An antibody Fv against a SpoOB domain protein from Planococcaceae

The starting design is an antibody Fv that lies across the strands of a SpoOB alpha-helical domain-containing protein from Planococcaceae. All structures and binding effects described here are computed, not measured.

Target sequence, possibly one domain of the protein: MSKHQSLNVNEVLRFANHDFMNQLQLIKMNLDLGRLEEAKNAVEHTAEQCKTFFSINKMGLPKTIDWIHTLEWRYPSIHVKVETNIDEKINQEADNVVCDYLEGAILHIYEALDPFVDQQLSLQIYASNQQFEIEFHLIGHWSQKEHYHILKHPFIMNEEISFTQNEWHMIITKKEGI

Starting design: VH: EVQLQESGPSLVKPSQTLSLTCSVTGDSVADGGWSWIRKFPGNKLEYMGYINVAGDTHYHPSLKSRISITRDTSKNQYYLQLNSVTTEDTATYYCARRFLNYWGQGTSVTVSS VL: DIVLTQSPATLSVTPGDSVSLSCRASQSVSFLLHWYQQKSHESPRLLIKYAEYRESGIPSRFSGSGSGTDFTLSINSVETEDFGMYFCQQSKTRHRTFGGGTKLEIK

Modelled complex:
Amino acid sequence: MSKHQSLNVNEVLRFANHDFMNQLQLIKMNLDLGRLEEAKNAVEHTAEQCKTFFSINKMGLPKTIDWIHTLEWRYPSIHVKVETNIDEKINQEADNVVCDYLEGAILHIYEALDPFVDQQLSLQIYASNQQFEIEFHLIGHWSQKEHYHILKHPFIMNEEISFTQNEWHMIITKKEGI
Amino acid sequence: EVQLQESGPSLVKPSQTLSLTCSVTGDSVADGGWSWIRKFPGNKLEYMGYINVAGDTHYHPSLKSRISITRDTSKNQYYLQLNSVTTEDTATYYCARRFLNYWGQGTSVTVSS
Amino acid sequence: DIVLTQSPATLSVTPGDSVSLSCRASQSVSFLLHWYQQKSHESPRLLIKYAEYRESGIPSRFSGSGSGTDFTLSINSVETEDFGMYFCQQSKTRHRTFGGGTKLEIK
């Protein structure tokens, strides 16, 4: 990582506890206001996040898994949502290149983000039938006009779907080959 | 601007194979993902599947025994093949970029004896 | 399979009315819900992506809201060009599924 964003165990625990406390306070607030359906929805949302946490670990890429789990804490101007459909581990040879490419993508855009616009990153991760795809979809607003570089690697390729000043959509996928 | 155009037969007999072609201009088939969607009588849409930039495919579970999506990057085209058709396969067929932001104009296919 | 149920099936309105179209998912799709318009003799057109984000070139009278299982497309002050079919579509699964549609027609 080019900038210092390293987190020690104590920092990780602090961030995770703050996130859990915010979720509990939202549930309690809705209960206190008599909003039972909103409180129930908040509980279900929290449970879904926990399932997603465990599902991300199924991808079998330790460096990339740690990168995803700490992303929102290391880059607080971006709100991160992760969805997964992971039936098998991804080949560990992909770990370093995928992680480094995704970090580079964030660094490419981060200082250009409009501080007055919500920035939403969606990561969708698919792995089955000896295939994988990682879909990167950022929606918001930024001043960056330069396209991010094309991934050049023997086993991994990417596709840029769109890049505008409000939307960046790309996919990283397994390249058939060696 | 990306443009897609479907072509193929408008009438296919039951038990035969439906074969459609999508011709793409304004983008390279090799550099993207491409999908087929169909609309049944009564306005029901079904996402049939896609081929990705690496040439890998993903199909709707109900179709996976009968469907094939392929491409020919030298002709800048991609194809739908649907085997063993029945009258239930009568629909308007669309080609589209994988994430459904560009669509062809659609081609009507009737399966009838 | 994730089933998307749209209601009402048909909505008859006068130009200038404001309307809301409902889409309900059989299980959570989080924010991965999109809205399309299809006018007679045209291909579908993307209106709203990821529940609330308007596609470029879509008029501001269209808006989307919701998350999880319950989603709404709102049209503020319907115009004559807005009549047609409206479909929701989820992208949580790779094979994607569409709702059955809502027909917006002139009263």
């Amino acid at each position: 990582m080019s900038k210092h964003q390293s987190l020690n165990v104590n920092e990780v625990l602090r961030f995770a506890n703050h996130d859990f406390m915010n979720q509990l306070q939202l549930i309690k607030m809705n209960l206190d206001l008599g909003r039972l359906e909103e409180a129930k929805n908040a509980v279900e949302h929290t449970a879904e996040q926990c399932k997603t946490f465990f599902s991300i670990n199924k991808m079998g890429l330790p460096k990339t898994i740690d990168w995803i789990h700490t992303l929102e804490w290391r880059y607080p101007s971006i709100h991160v949502k992760v969805e997964t459909n992971i039936d098998e581990k991804i080949n560990q040879e992909a770990d370093n290149v995928v992680c480094d490419y995704l970090e580079g993508a964030i660094l490419h855009i981060y200082e250009a983000l409009d501080p007055f616009v919500d920035q939403q990153l969606s990561l969708q991760i698919y792995a089955s039938n000896q295939q994988f795809e990682i879909e990167f979809h950022l929606i918001g607003h930024w001043s960056q006009k330069e396209h991010y570089h094309i991934l050049k690697h023997p086993f991994i390729m990417n596709e840029e779907i769109s890049f505008t000043q409000n939307e960046w959509h790309m996919i990283i996928t397994k390249k058939e080959g060696i | 601007e990306v443009q897609l155009q479907e072509s193929g037969p408008s009438l296919v007999k039951p038990s035969q194979t439906l074969s459609l072609t999508c011709s793409v201009t304004g983008d390279s088939v090799a550099d993207g993902g491409w999908s087929w969607i169909r609309k049944f009588p009564g306005n029901k849409l079904e996402y049939m599947g896609y081929i990705n930039v690496a040439g890998d495919t993903h199909y709707h579970p109900s179709l996976k025994s009968r469907i094939s999506i392929t491409r020919d990057t030298s002709k800048n085209q991609y194809y739908l093949q649907l085997n063993s058709v029945t009258t239930e396969d009568t629909a308007t067929y669309y080609c589209a970029r994988r994430f459904l932001n560009y669509w062809g104009q659609g081609t009507s296919v009737t399966v009838s004896s | 399979d994730i089933v998307l149920t749209q209601s009402p099936a048909t909505l008859s309105v006068t130009p200038g009315d404001s309307v809301s179209l409902s889409c309900r998912a059989s299980q959570s799709v989080s924010f991965l819900l999109h809205w399309y318009q299809q006018k007679s003799h045209e291909s579908p057109r993307l209106l709203i992506k990821y529940a609330e984000y308007r596609e470029s070139g879509i008029p501001s009278r269209f808006s989307g809201s919701g998350s999880g299982t319950d989603f709404t497309l709102s049209i503020n002050s319907v115009e004559t060009e807005d009549f047609g079919m409206y479909f929701c579509q989820q992208s949580k699964t790779r094979h994607r599924t569409f709702g059955g549609g809502t027909k917006l027609e002139i009263k």

Numbering is sequential along each chain, and residues not marked heavy or light belong to the target. The site is rich in glutamate. Heavy R97 and R98 form salt bridges with E159 and E133, the backbone of heavy G33 hydrogen-bonds to E159, and heavy F99 rests against E135, I161, H169 and I171. Alongside, light F31 covers K81 and S122, and light K49 pairs with E167. Each candidate is built from the running best and compared with it.

The substitution heavy H58N is expected to help. The histidine has no stable partner, whereas the asparagine hydrogen-bonds to Y126, perhaps because its amide is better placed for the hydroxyl. Light R94 also gains a salt bridge with E135, though hydrogen bonds from light R94 to S128 and heavy Y50 to E133 disappear. This candidate becomes the running best.

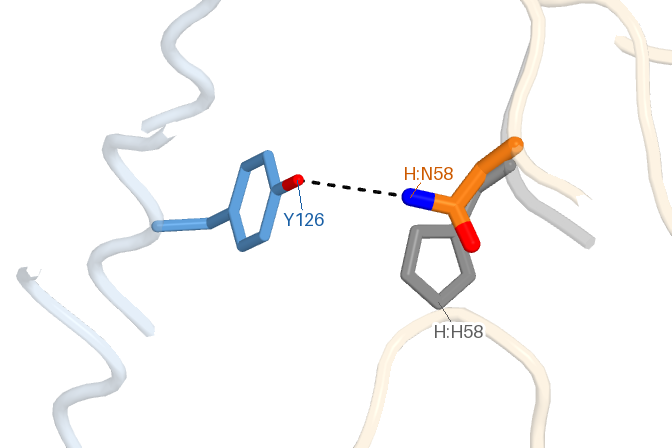
Heavy H58N beside target Y126, with the old side chain in gray, the new one in orange and the target in blue. Throughout, dashed lines are the polar contacts of just the one model drawn; the text goes by what most predictions agree on, which may be fewer bonds.

With heavy G32N and N52R, the Fv is less likely to bind, by the model. Heavy N32 only grazes E159 through I161. Heavy R52 turns a hydrogen bond with E133 into a salt bridge, but light R94 loses its own with E135, so the added charge may merely trade one pairing for another.

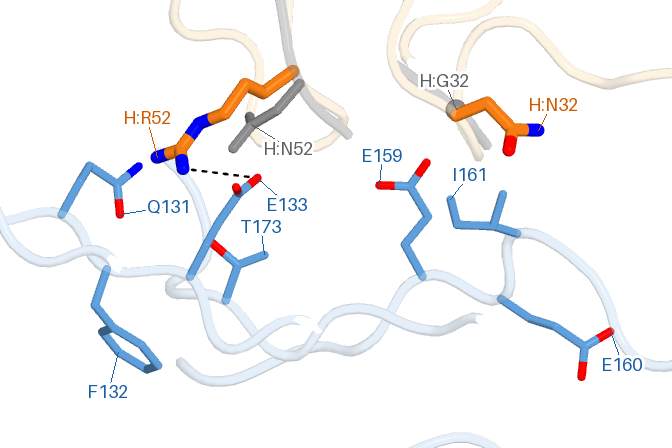
Heavy G32N and N52R near target E133, E159, E160 and I161.

Heavy G32D with G33N is predicted to destabilize the complex severely. The model finds no reliable placement for the Fv, leaving no new contacts to inspect. Aspartate could repel E159, and a side chain at heavy 33 could disturb the backbone hydrogen bond there.

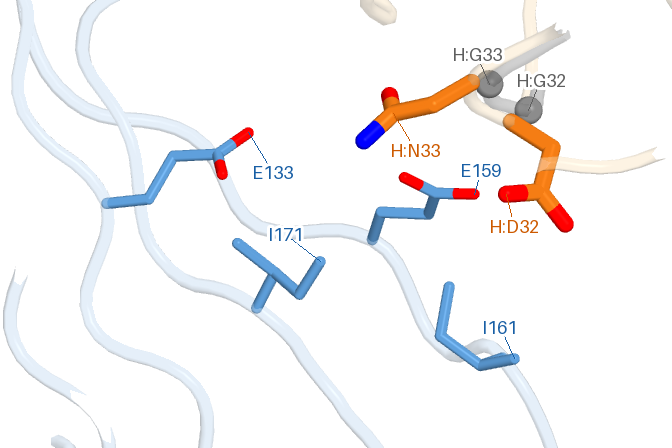
Heavy G32D and G33N, overlaid on the earlier pose, near target E133, E159, I161 and I171.

Heavy A54N and T57S together are expected to hurt. The asparagine hydrogen-bonds to T173 and the backbone of K174, which the alanine only brushes, while the serine gives up a faint contact with Q131. Heavy R71 loses a salt bridge with E176, and heavy D56 comes close to that like charge, which may outweigh the gains.

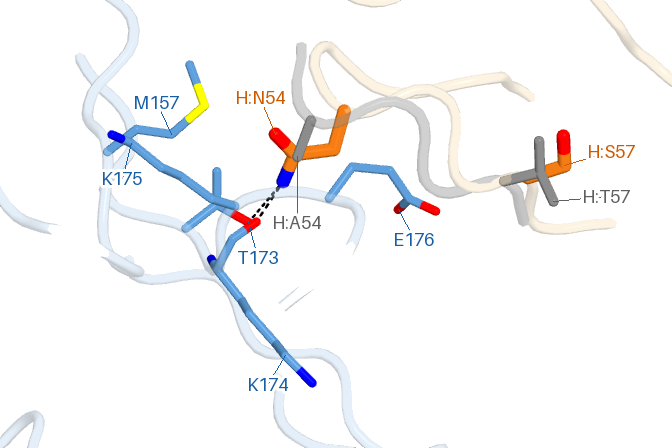
Heavy A54N and T57S with target M157 and T173 through E176.

Pairing heavy A54N with N58M is predicted to destabilize the complex. Heavy N54 again bonds to the end of the strand, but methionine cannot keep the hydrogen bond to Y126, and light R94 parts from E135. Neither pairing isolates heavy A54N, yet its extra hydrogen bonds bring no net benefit in either.

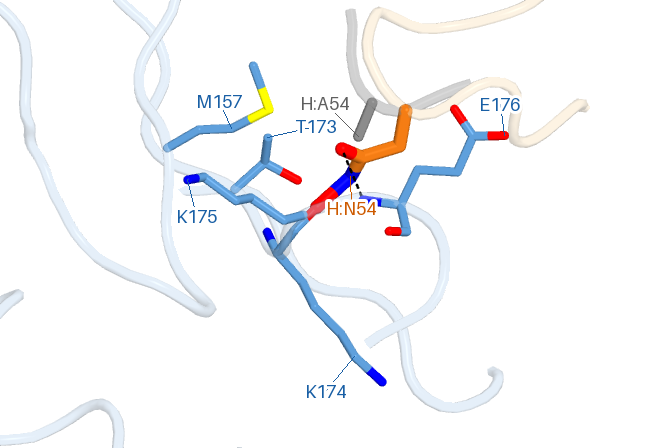
Heavy A54N against target M157 and T173 through E176.

A candidate carrying heavy G32R and light Y50P is more likely to bind, by the model. The arginine reaches the backbone of E160, and its charge plausibly suits the acidic surroundings. Proline surrenders the tyrosine's hydrogen bonds to E135 and H137, while light Y53 settles against E167. The credit cannot be divided, and both substitutions enter the running best.

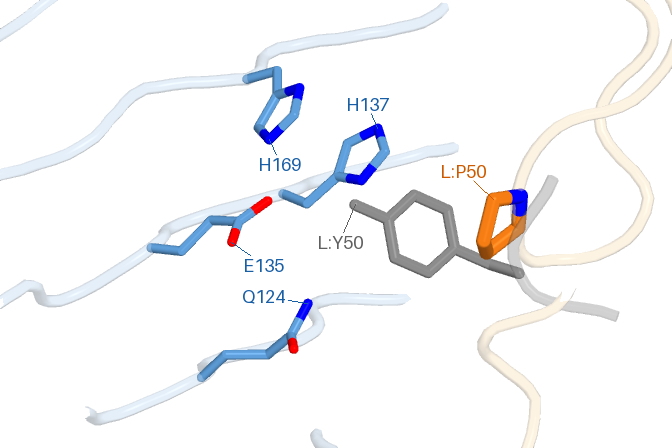
Light Y50P near target Q124, E135, H137 and H169.

Heavy D31Y with V53M leaves predicted binding about the same. Tyrosine skims E159 as aspartate does, and methionine lies on M157 and E159 as valine does. The larger side chains find nothing new and are not kept.

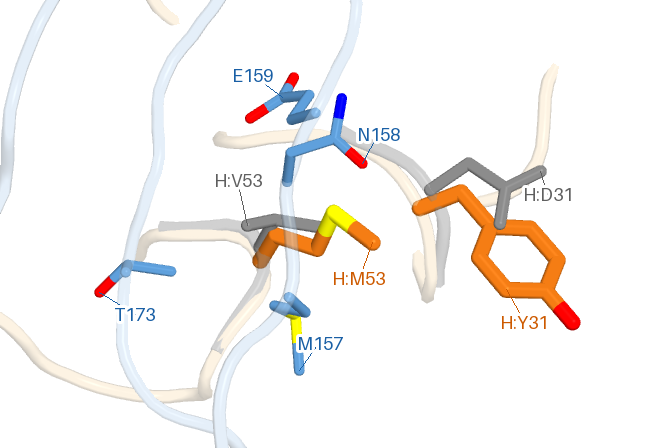
Heavy D31Y and V53M near target M157, N158, E159 and T173.

Heavy Y50L is expected to hurt. The tyrosine is only just in contact with E133, and leucine has no lasting contact with the target. Other residues actually gain contacts, including a salt bridge from light K92 to E83, so the interface does not readily explain the result. The ring may support neighboring loops.

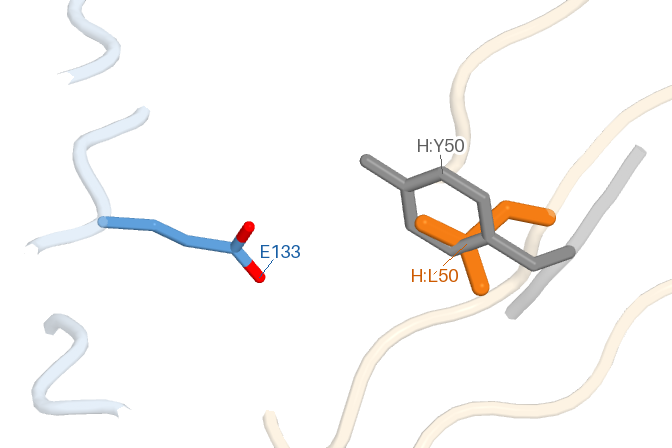
Heavy Y50L beside target E133.

The combination of heavy D31I and light R94D is predicted to destabilize the complex. Heavy 31 remains marginal to E159, while light D94 largely loses the arginine's packing on Y126. A shorter, negative side chain near E133 and E135 is the likelier cause, although light P50 gains a backbone hydrogen bond to H137.

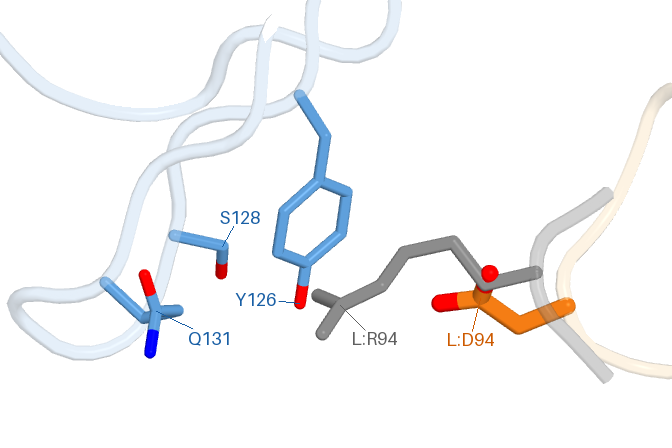
Light R94D near target Y126, S128 and Q131.

Heavy R98S with F99Y makes the Fv far less likely to bind, by the model, and no dependable pose emerges. Serine is too short and uncharged to reproduce the salt bridge with E133, while tyrosine adds a hydroxyl to the ring lying on I161, H169 and I171. This pair alone cannot show which matters.

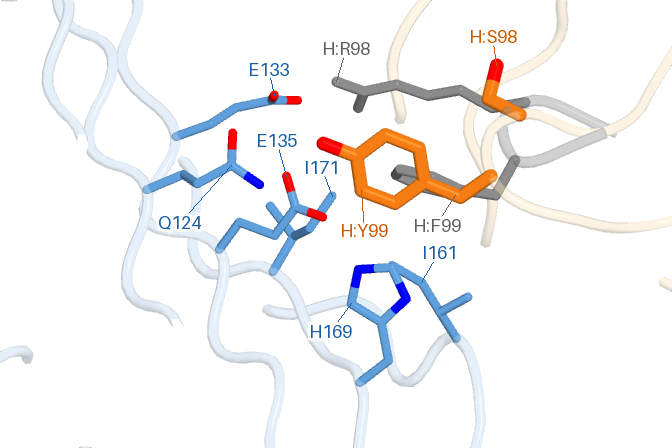
Heavy R98S and F99Y, overlaid on the earlier pose, near target E133, E135, I161, H169 and I171.

Heavy D31I with light K92Q is expected to make little difference. The glutamine brushes E83, as the lysine does, along with N85 and Q124, and the isoleucine stays peripheral. Neither is kept, but this tolerance of heavy D31I strengthens the suspicion that light R94D causes the earlier setback.

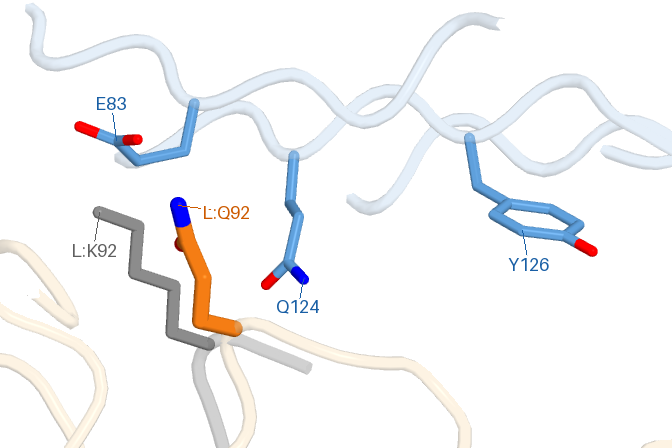
Light K92Q near target E83, Q124 and Y126.

Heavy D56G and light F31W are together predicted to stabilize the complex. Tryptophan extends the phenylalanine's coverage of K81 and S122 to V82 and E83, and hydrogen-bonds to S122. Glycine gives up the aspartate's hydrogen bond to Q131, but the backbone of heavy T57 supplies one instead. Both the broader ring and the removal of an acid near E176 may contribute, and the pair joins the running best.

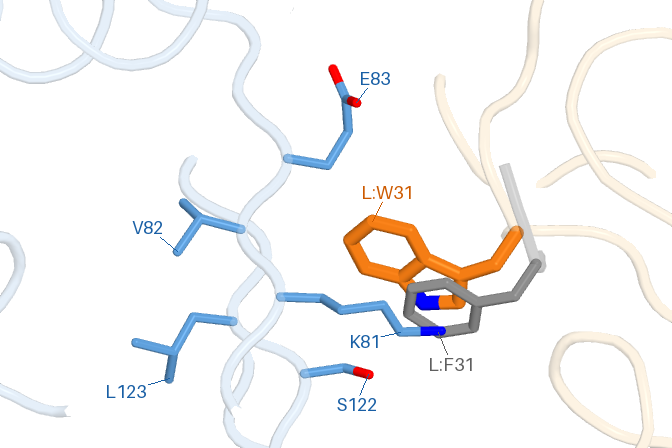
Light F31W against target K81, V82, E83, S122 and L123.

With heavy R98W and light R94V, the Fv is about as likely to bind, by the model. Salt bridges to E133 and E135 vanish, as does the hydrogen bond from heavy N58 to Y126. In exchange, tryptophan lies against Y126 and I171, valine stays on Y126 and bonds to N85 through its backbone, and heavy Y50 hydrogen-bonds to E133. These contacts apparently compensate for the lost charges, but the running best stands.

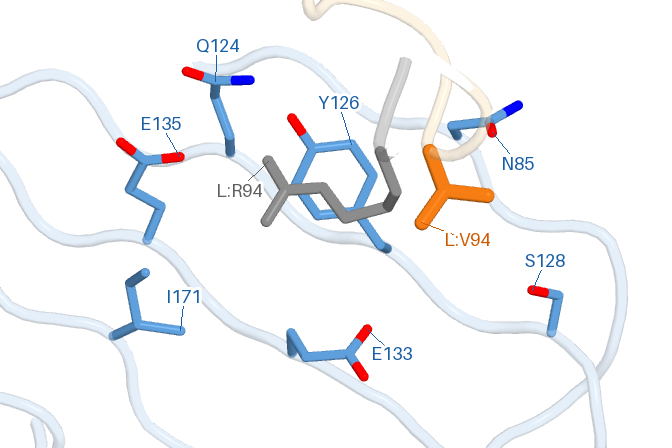
Light R94V near target N85, Q124, Y126, E133 and E135.

Heavy F99R with light S30G is expected to hurt. Arginine keeps the contact with I161 but loses the ring's packing on E135 and H169, and forms no salt bridge. Glycine drops the serine's hydrogen bond to E83, and heavy N58 lets go of Y126. Any of these losses could contribute.

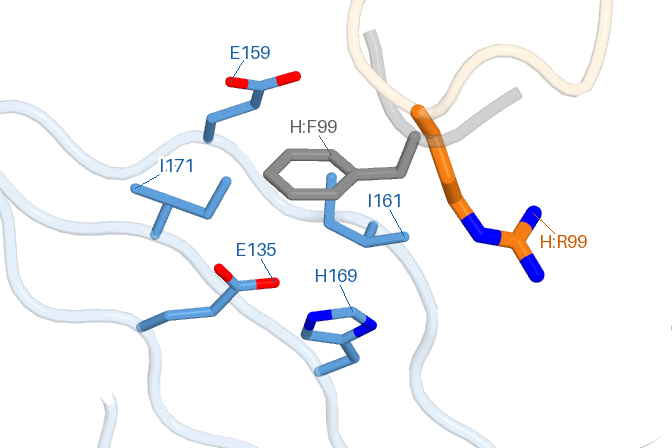
Heavy F99R near target E135, E159, I161, H169 and I171.

Heavy F99Y alone has essentially no predicted effect and is not kept. Tyrosine preserves the packing on E135, I161 and H169 and also reaches I171. Its acceptance points to heavy R98S as the source of the earlier collapse, although the background has since changed.

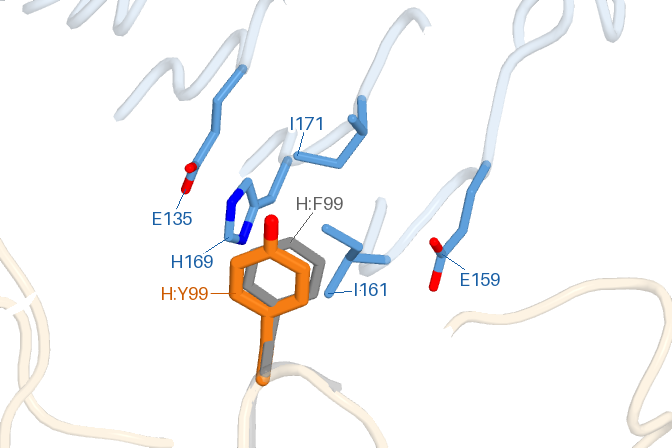
Heavy F99Y near target E135, E159, I161, H169 and I171.

Heavy G33K with light K92L is predicted to destabilize the complex greatly. Leucine retains the lysine's contacts with E83 and Q124. Heavy K33 keeps the backbone bond to E159, touches I171 and adds a salt bridge with E133, yet heavy T57 and N58 lose their hydrogen bonds to Q131 and Y126. A side chain at heavy 33 may displace the neighboring loop.

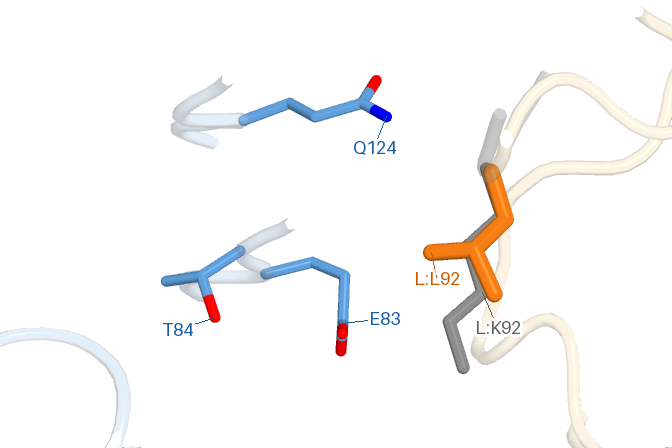
Light K92L near target E83, T84 and Q124.

The best design overall carries heavy G32R, D56G and H58N with light F31W and Y50P. By the model, it is far more likely to bind than the starting design, and its interface is confidently placed.

Final design: VH: EVQLQESGPSLVKPSQTLSLTCSVTGDSVADRGWSWIRKFPGNKLEYMGYINVAGGTNYHPSLKSRISITRDTSKNQYYLQLNSVTTEDTATYYCARRFLNYWGQGTSVTVSS VL: DIVLTQSPATLSVTPGDSVSLSCRASQSVSWLLHWYQQKSHESPRLLIKPAEYRESGIPSRFSGSGSGTDFTLSINSVETEDFGMYFCQQSKTRHRTFGGGTKLEIK

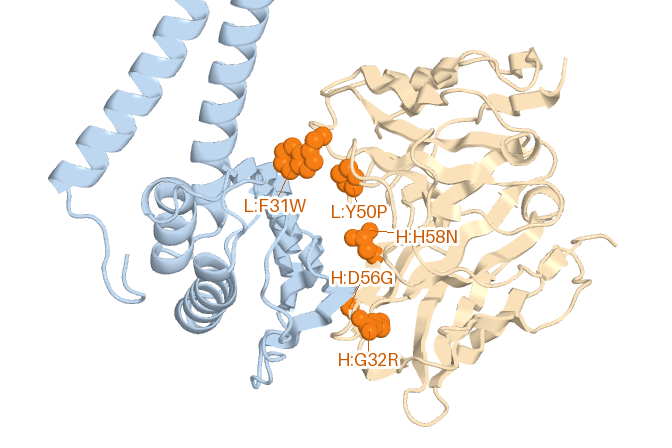
The final complex, with the target in pale blue, the binder in pale orange and side chains that differ from the start as orange spheres.

Against this target, the predictions favor broad rings on the strands, supported by well-placed polar groups. Heavy 99 suits phenylalanine or tyrosine over I161 and H169, and light 31 suits tryptophan over K81 through E83 and S122. Heavy 58 benefits from an asparagine facing Y126, and heavy 50 prefers tyrosine to leucine. Arginines at heavy 32, heavy 98 and light 94 complement the glutamates, although the latter two can be exchanged together for tryptophan and valine. Heavy 31 is permissive.

The predictions also favor keeping heavy G33 and A54 small, though each was changed only alongside another substitution. They discourage acids at heavy 32 and light 94, and a side chain as short as serine at heavy 98. Even on this acidic surface, a new salt bridge or hydrogen bond is no assurance of better predicted binding when existing contacts are lost with it.